Researcher: The target is a ribosomal protein L51/S25/CI-B8 domain protein from Oligohymenophorea: MSSWQKLIGTNLRELRFVFCQNSQRSLGLRNYIAKNYWNLKNQNPNFPLIVRECEEADPYIIARYQYGVEKKAFAANNNEAEIENIIKTLVEQSNKVNNQMQK

The starting binder is an antibody Fv: VH: EVQLVQSGAEVKKPGASVKVSCKASGYYFTLYAIHWVRQAPGQGLEWIGGINPYDGKTVYRRKFQGRVTMTADTSTSTVYMELSSLRSEDTAVYYCARLGFTGALGVWGQGTLVTVSS VL: DVQVTQSPSSLSASVGDRVTITCRSSQSIGKSNVKSYLSWYLHKPGKAPQLLIYEVSNRFSGVPDRFSGSGSGTDFTLTISSLQPEDFATYYCMQLYGLRITFGQGTKVEIK

Predicted complex (target, then binder):
């Protein structure tokens, strides 16, 4: 259990995963979700973890922060470990994102 | 169209085993867990267990631990539930159902009647 | 091990009645604003169960709006605002917790 996974609900207001059901470009994100979704949800039971399957979509991950700012990370052709690092980065950058909004 | 189609009814003697299949179609088989639920005559719904087809990991209700085995075959998009050491109390309709990301069972198989009698 | 208890075990009602069924879980999901993985099902003899409500209060696709769900913590309610002839069935609540599923014992809704 990684320390950053416990911070998802504290640091973010929403995570959204968008991917294509068929494409090879989405395979890493699909596999990450298939393996990890319920562990993350059980650790963050009141946090919106949204999965959207979209035909022909390139895969991406959106994080929404405290003041409504969204950051989008493209996920095409990333393996499961690279996907995890993308999500970790989105979670861990919350102070930077939120401080920019105070200006 | 998302569908779960189960194998046909079975009649078994006490002590035997039964293996029920659940073929999935219309969605990405490895993305969603499949759970098994049964209903004995005059009884409520009873959860048996579930399997994640991506990695084959299973969770079984304690009552069935040691008697149930769930497997998945990704090449045929089919989940199997095998229940061994059958007793008359195991007479029931057995359902497979797909667990959504909502935490709910939105898609169900048609059910498979398993009758255990002498 | 989560335990889920429904009440009543059965009830008799007429078409047009307001029906209320309750479900109590031995396991709270956490803070008062936490969504519970609690869902409600309708089950008729000879048919597979049908999902009505997911995540406590959200109607599943195609479910009439006379069905509503509410609750938090350990106490949850399914309400049928105006009972229709097709609503005579057995109703189950279900909780998902830690990858495990627990069903309530069921509430049989019978015609009066």
């Amino acid at each position: 259990m990684s320390s950053w996974q416990k911070l998802i609900g504290t640091n973010l207001r929403e995570l959204r995963f968008v991917f294509c059901q068929n494409s090879q470009r989405s395979l890493g994100l699909r596999n990450y979700i298939a393996k990890n979704y319920w562990n993350l949800k059980n650790q963050n039971p009141n946090f919106p973890l949204i999965v959207r399957e979209c035909e022909e979509a390139d895969p991406y991950i959106i994080a929404r922060y405290q003041y409504g700012v969204e950051k989008k990370a493209f996920a095409a052709n990333n393996n499961e470990a690279e996907i995890e690092n993308i999500i970790k980065t989105l979670v861990e950058q919350s102070n930077k994102v939120n401080n920019q909004m105070q200006k | 169209e998302v569908q779960l189609v189960q194998s046909g009814a079975e009649v078994k003697k006490p002590g035997a085993s039964v293996k029920v299949s659940c073929k999935a179609s219309g969605y990405y088989f490895t993305l969603y867990a499949i759970h098994w639920v049964r209903q004995a005559p005059g009884q409520g719904l009873e959860w048996i267990g579930g399997i994640n087809p991506y990695d084959g990991k299973t969770v079984y209700r304690r009552k069935f631990q040691g008697r149930v085995t769930m497997t998945a075959d990704t090449s045929t998009s089919t989940v199997y539930m095998e229940l061994s050491s059958l007793r008359s109390e195991d007479t029931a309709v057995y359902y497979c159902a797909r667990l959504g990301f909502t935490g709910a069972l939105g898609v169900w198989g048609q059910g498979t009647l398993v009758t255990v009698s002498s | 091990d989560v335990q889920v208890t429904q009440s009543p075990s059965s009830l008799s009602a007429s078409v047009g009645d307001r029906v209320t069924i309750t479900c109590r879980s031995s396991q709270s999901i956490g803070k008062s604003n936490v969504k519970s993985y609690l869902s409600w099902y309708l089950h008729k003899p000879g048919k597979a169960p049908q999902l009505l409500i997911y995540e406590v209060s959200n109607r599943f696709s195609g479910v009439p709006d006379r069905f509503s769900g509410s609750g938090s913590g350990t106490d949850f309610t399914l309400t049928i605002s105006s009972l229709q002839p097709e609503d005579f069935a057995t109703y189950y609540c279900m909780q998902l917790y830690g990858l495990r599923i627990t069903f309530g014992q069921g509430t049989k809704v019978e015609i009066k």

Where do they meet?

Modeller: On a largely helical surface, where H:Leu31 and H:Phe101 cover a hydrophobic patch around Ile33 and several binder side chains surround Trp38. H: and L: mark the heavy and light chains, each numbered sequentially; unprefixed residues are the target's. All structures and effects on binding are computed estimates, plausible but unmeasured.

Researcher: What does H:Phe101→Ile/L:Leu96→Asp do?

Modeller: Predicted binding is weaker than for the starting design, our template until something beats it. There, H:Phe101 lies against Ile33, Tyr37 and Val51, and L:Leu96 against Trp38. Losing a ring or putting charge beside tryptophan could each hurt, but the variant has no reliable pose to inspect.

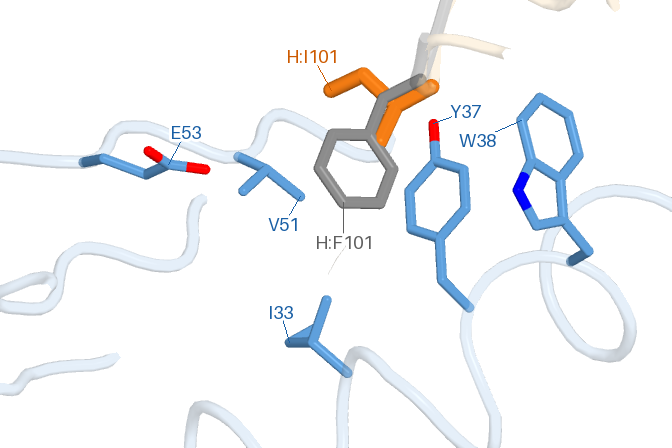
H:Phe101→Ile on the template's pose near Ile33, Tyr37 and Val51, with the old side chain gray, the new orange and target residues blue. Dashes in these pictures mark polar contacts in a single prediction; the text goes by what most predictions agree on, which may be fewer bonds.

Researcher: And H:Tyr54→Glu?

Modeller: It comes out behind in the prediction. The tyrosine rests on Asn31, Ala34 and Lys35 and hydrogen-bonds to Glu80. Glutamate's placement is uncertain, but it presumably sacrifices that packing and may repel Glu80.

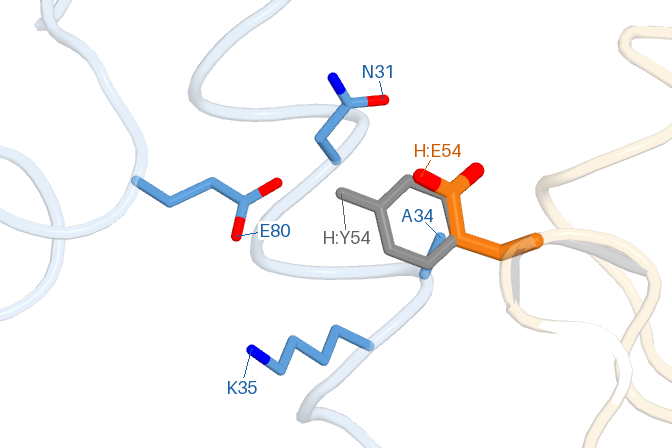
H:Tyr54→Glu on the template's pose, with Asn31, Ala34, Lys35 and Glu80.

Researcher: What about H:Phe101→Ile alone?

Modeller: Predicted binding is weaker, so this replacement is costly by itself. No dependable pose emerges. Isoleucine is still hydrophobic, which suggests that the patch needs the ring's reach and flat face.

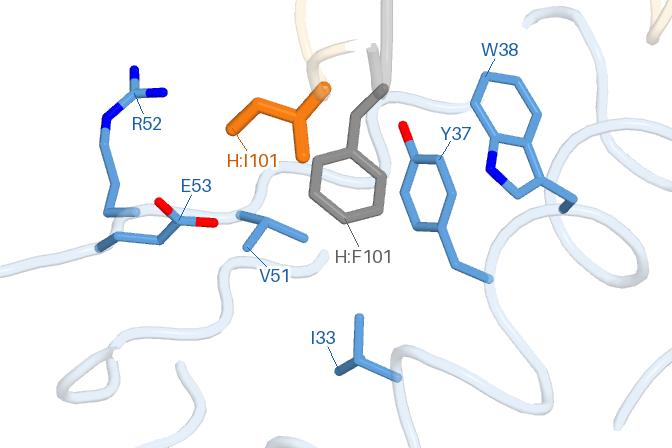
H:Phe101→Ile beside Ile33, Tyr37 and Val51.

Researcher: How does H:Leu31→Asn fare?

Modeller: It falls behind in the prediction. Leucine sits against Phe19, Ile33 and Ala34. Asparagine cannot be placed confidently, but its similarly sized, polar side chain is probably a poor match for those nonpolar neighbours.

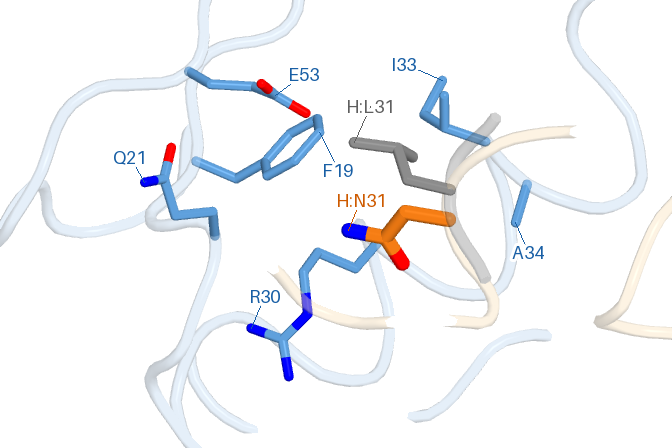
H:Leu31→Asn beside Phe19, Ile33 and Ala34.

Researcher: And L:Lys31→Ser?

Modeller: Predicted binding is stronger, and this becomes the template. Both residues only graze Asn46, so the contacts do not explain the gain. A small, uncharged side chain may be easier to accommodate at this edge.

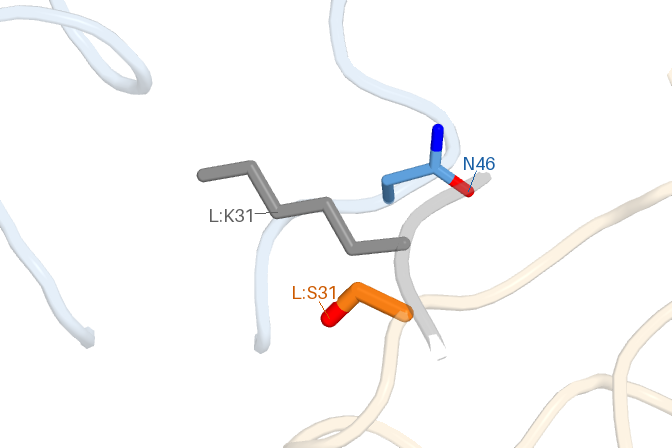
L:Lys31→Ser near Asn46, with the old binder laid onto the new pose.

Researcher: What happens with H:Tyr54→Asn/H:Gly103→Arg?

Modeller: The variant comes out far behind in the prediction, with no trustworthy pose. It removes the tyrosine that reaches Glu80 and puts a long, charged side chain where glycine just brushes Trp38. Lost packing and crowding are both plausible, but cannot be separated.

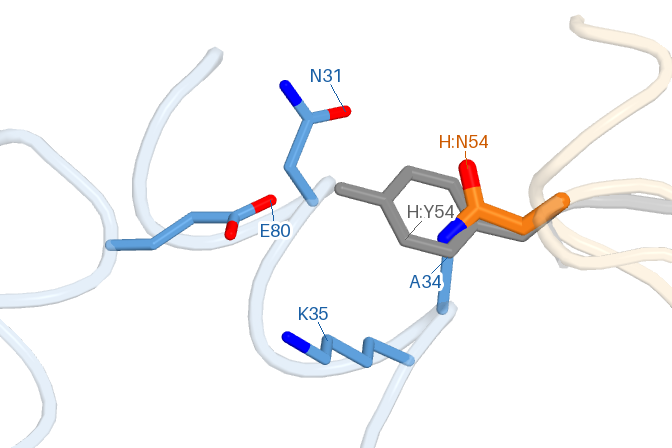
H:Tyr54→Asn on the template's pose, near Lys35 and Glu80.

Researcher: And H:Tyr28→Ala/L:Gly98→Asn?

Modeller: Predicted binding is about the same, so the template stays. Alanine keeps the tyrosine's contact with Gln21 but loses Arg30, while L:Asn98, like glycine, hardly meets Asn42. The pose shifts, bringing L:Lys35 against Pro45 and breaking H:Asn52's hydrogen bond to the Ala34 backbone. These changes may offset each other.

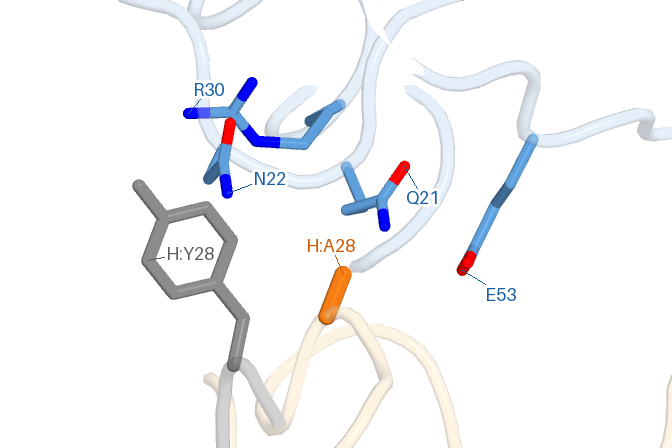
H:Tyr28→Ala beside Gln21 and Arg30.

Researcher: What about H:Tyr32→His/H:Phe101→Thr?

Modeller: Predicted binding is much weaker. H:Tyr32 normally leans on Glu53 and hydrogen-bonds to it. Histidine may not reach as far, and threonine offers the Ile33 patch little hydrophobic surface. Without a reliable pose, both explanations remain inferences.

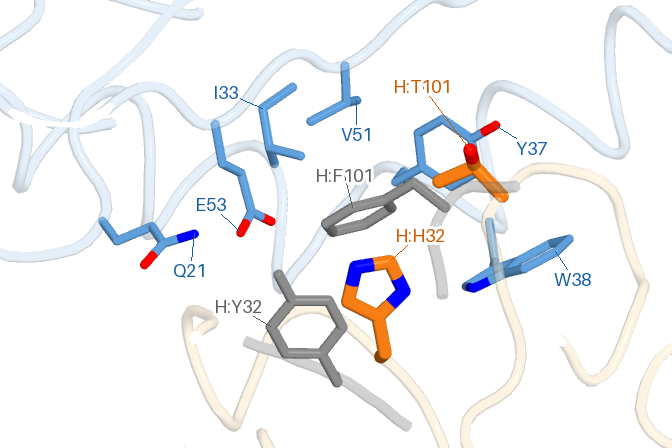
H:Tyr32→His/H:Phe101→Thr with Ile33, Tyr37, Val51 and Glu53.

Researcher: And H:Asn52→Asp/L:Gly98→Leu?

Modeller: This pair lands far behind in the prediction and cannot be positioned confidently. Asparagine can donate a hydrogen bond to the Ala34 backbone, whereas aspartate cannot and adds charge. Leucine adds bulk near Asn42. Either could contribute.

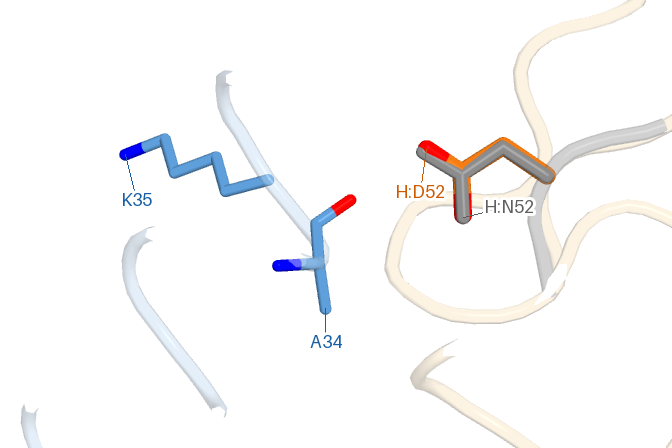
H:Asn52→Asp on the template's pose, near Ala34 and Lys35.

Researcher: How about L:Ser31→His?

Modeller: Predicted binding weakens. Serine only skims Asn46, and histidine's placement is unresolved. Since serine also beats lysine, small size seems useful here.

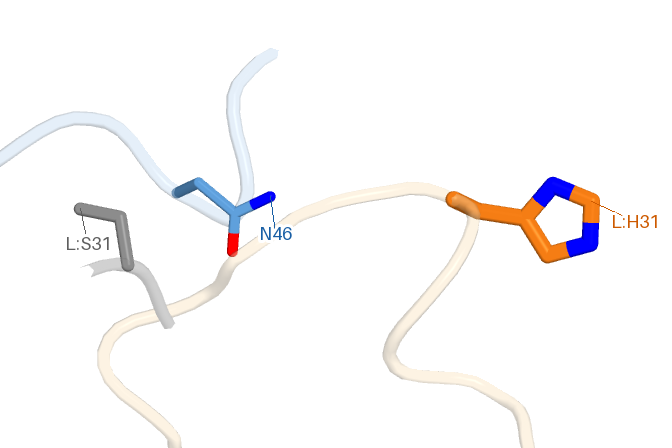
L:Ser31→His on the template's pose, near Asn46.

Researcher: What does L:Val34→Gly/L:Tyr37→Asp do?

Modeller: It comes out ahead in the prediction, and both replacements enter the template. L:Tyr37 lies against Trp38 and Lys41; aspartate trades that packing for a salt bridge with Lys41. Charge pairing is a plausible reason for the gain. Neither L:Val34 nor L:Gly34 contacts the target steadily, but glycine could alter the loop, so the credit cannot be assigned.

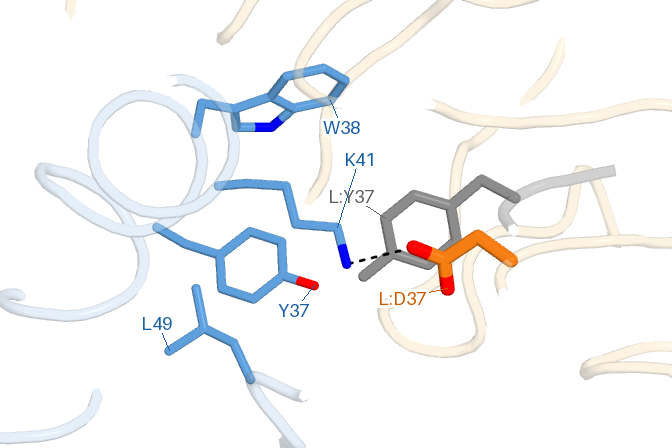
L:Tyr37→Asp beside Trp38 and Lys41.

Researcher: And L:Gly98→Asp?

Modeller: The prediction is roughly level. Glycine's glancing contacts with Lys41, Asn42 and Pro45 give way to a hydrogen bond with Asn42. The pose shifts, adding heavy-chain contacts with Ile33, Asn31 and Tyr37 but losing some with Trp38, along with L:Gly30's backbone bond to Asn46. The template keeps glycine.

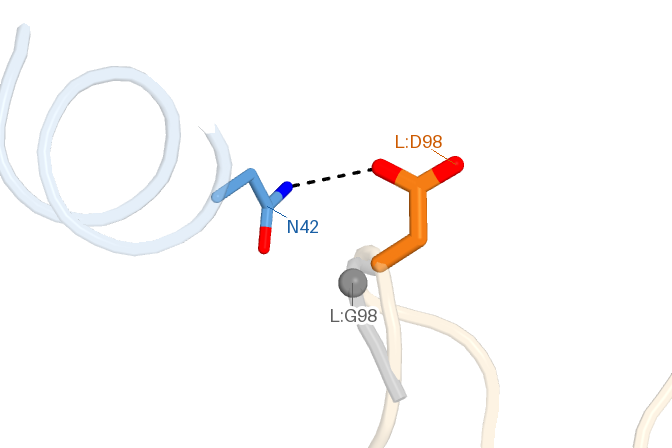
L:Gly98→Asp near Asn42, with the old binder laid onto the new pose.

Researcher: What about L:Gly30→Ser?

Modeller: Predicted binding hardly changes, and serine is not kept. The backbone bond to Asn46 fades to a light touch, while H:Tyr32 gains packing against Glu53, perhaps compensating.

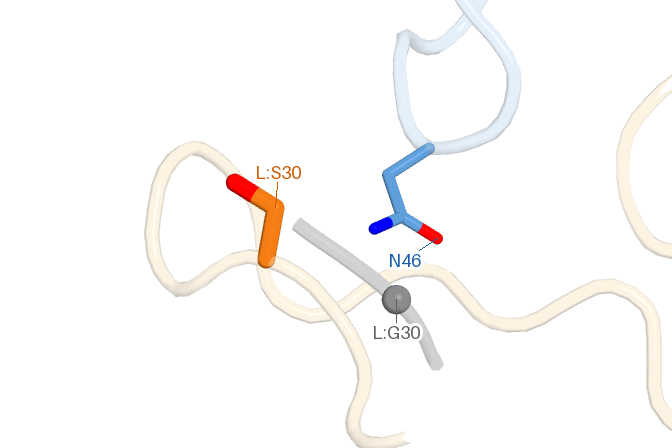
L:Gly30→Ser near Asn46, with the old binder laid onto the new pose.

Researcher: And L:Gly98→Tyr?

Modeller: It roughly ties in the prediction, leaving the template unchanged. Tyrosine settles against Asn42 in a shifted pose. H:Tyr54 gains Asn31 and L:Leu96 gains Trp38, but H:Ala33 and H:Asn52 leave Trp38, and L:Gly30 loses its bond to Asn46. Tolerance of so large a ring casts suspicion on H:Asn52→Asp in the earlier pair, without isolating it.

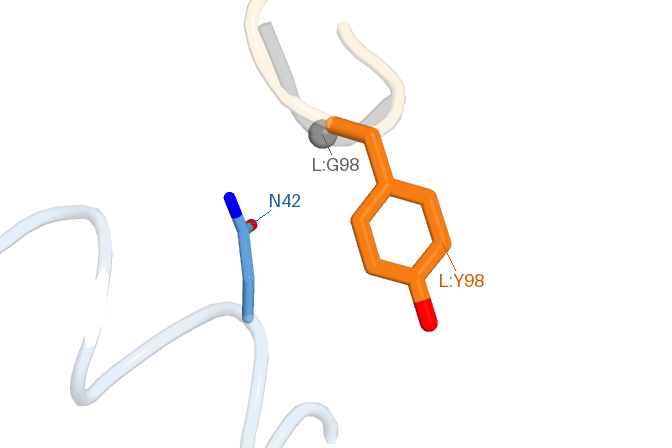
L:Gly98→Tyr near Asn42, with the old binder laid onto the new pose.

Researcher: How does H:Leu31→Phe fare?

Modeller: Predicted binding is similar, so leucine stays. Phenylalanine retains Phe19, Arg30 and Ala34 and adds Gln21 and Ile33. Elsewhere, H:Lys57 reaches Trp38 and Asn39, and L:Leu99 reaches Lys41. The extra contacts bring no clear advantage; given the asparagine result, hydrophobic character seems to matter more than size.

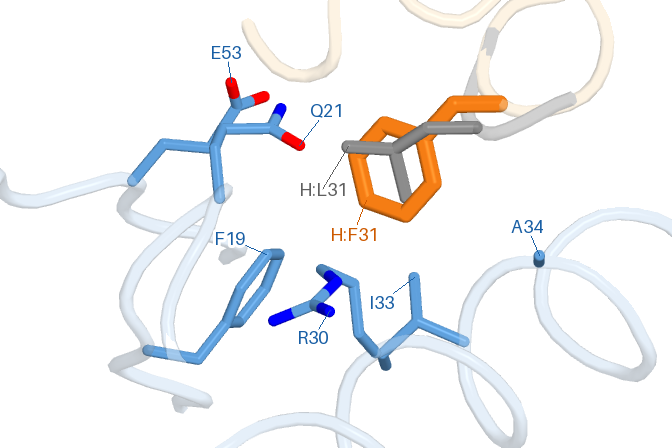
H:Leu31→Phe among Phe19, Gln21, Arg30, Ile33 and Ala34.

Researcher: And H:Ala33→Tyr?

Modeller: Predicted binding is much stronger, making this the template. Both residues contact Trp38, but a ring can presumably cover much more of the indole than a methyl group. The pose also shifts: H:Leu31 gains packing with Ile33, H:Tyr32 with Glu53 and H:Tyr54 with Asn31. Meanwhile H:Asn52 leaves Trp38, L:Tyr97 leaves Pro45, and L:Gly30 loses its bond to Asn46. Some of the benefit may come from this reseating.

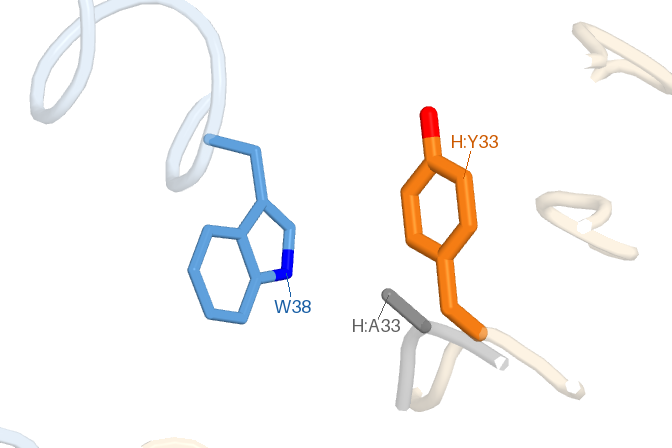
H:Ala33→Tyr beside Trp38.

Researcher: What about L:Gly30→Gln?

Modeller: Predicted binding is essentially unchanged, and glycine stays. Glutamine rests against Asn46, where glycine only grazes Pro45 and Asn46. Extra contact with this polar loop residue apparently adds little.

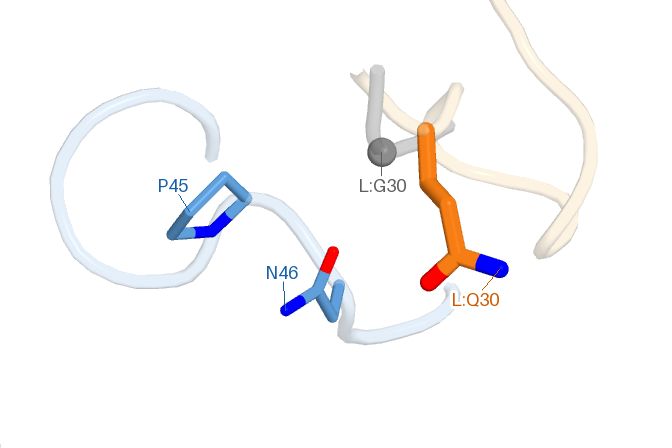
L:Gly30→Gln beside Pro45 and Asn46.

Researcher: Which design is best overall?

Modeller: The one carrying H:Ala33→Tyr/L:Lys31→Ser/L:Val34→Gly/L:Tyr37→Asp: VH: EVQLVQSGAEVKKPGASVKVSCKASGYYFTLYYIHWVRQAPGQGLEWIGGINPYDGKTVYRRKFQGRVTMTADTSTSTVYMELSSLRSEDTAVYYCARLGFTGALGVWGQGTLVTVSS VL: DVQVTQSPSSLSASVGDRVTITCRSSQSIGSSNGKSDLSWYLHKPGKAPQLLIYEVSNRFSGVPDRFSGSGSGTDFTLTISSLQPEDFATYYCMQLYGLRITFGQGTKVEIK

It comes out far ahead of the start in the prediction, with moderate confidence in its interface.

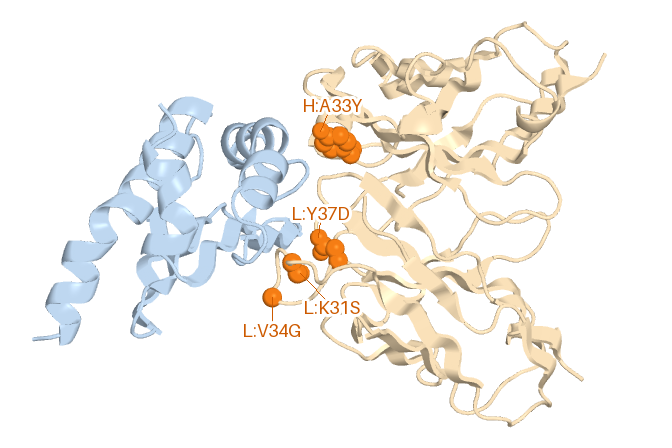
The final complex, with the target pale blue, the binder pale orange and side chains that differ from the start as orange spheres.

Researcher: What does this target want from a binder?

Modeller: The predictions favor a hydrophobic centre: aromatic H:Tyr33 against Trp38, supported by H:Leu99, L:Leu96 and L:Leu99; the H:Phe101 ring across Ile33, Tyr37, Trp38 and Val51; and leucine or phenylalanine at H:31, beside Phe19.

Around that centre, they favor matched polar partners: H:Tyr32 with Glu53, H:Tyr54 with Glu80, H:Asn52 with the Ala34 backbone, and L:Asp37, accompanied by L:Gly34, with Lys41. Small L:Ser31 suits the edge, where it and L:Ser32 form backbone hydrogen bonds with Pro45 and Leu49, respectively.

They argue against losing the rings at H:101 and H:54, putting a polar side chain at H:31, or adding bulk at L:31. Extra side-chain contacts from L:30 or L:98 offer no clear predicted gain.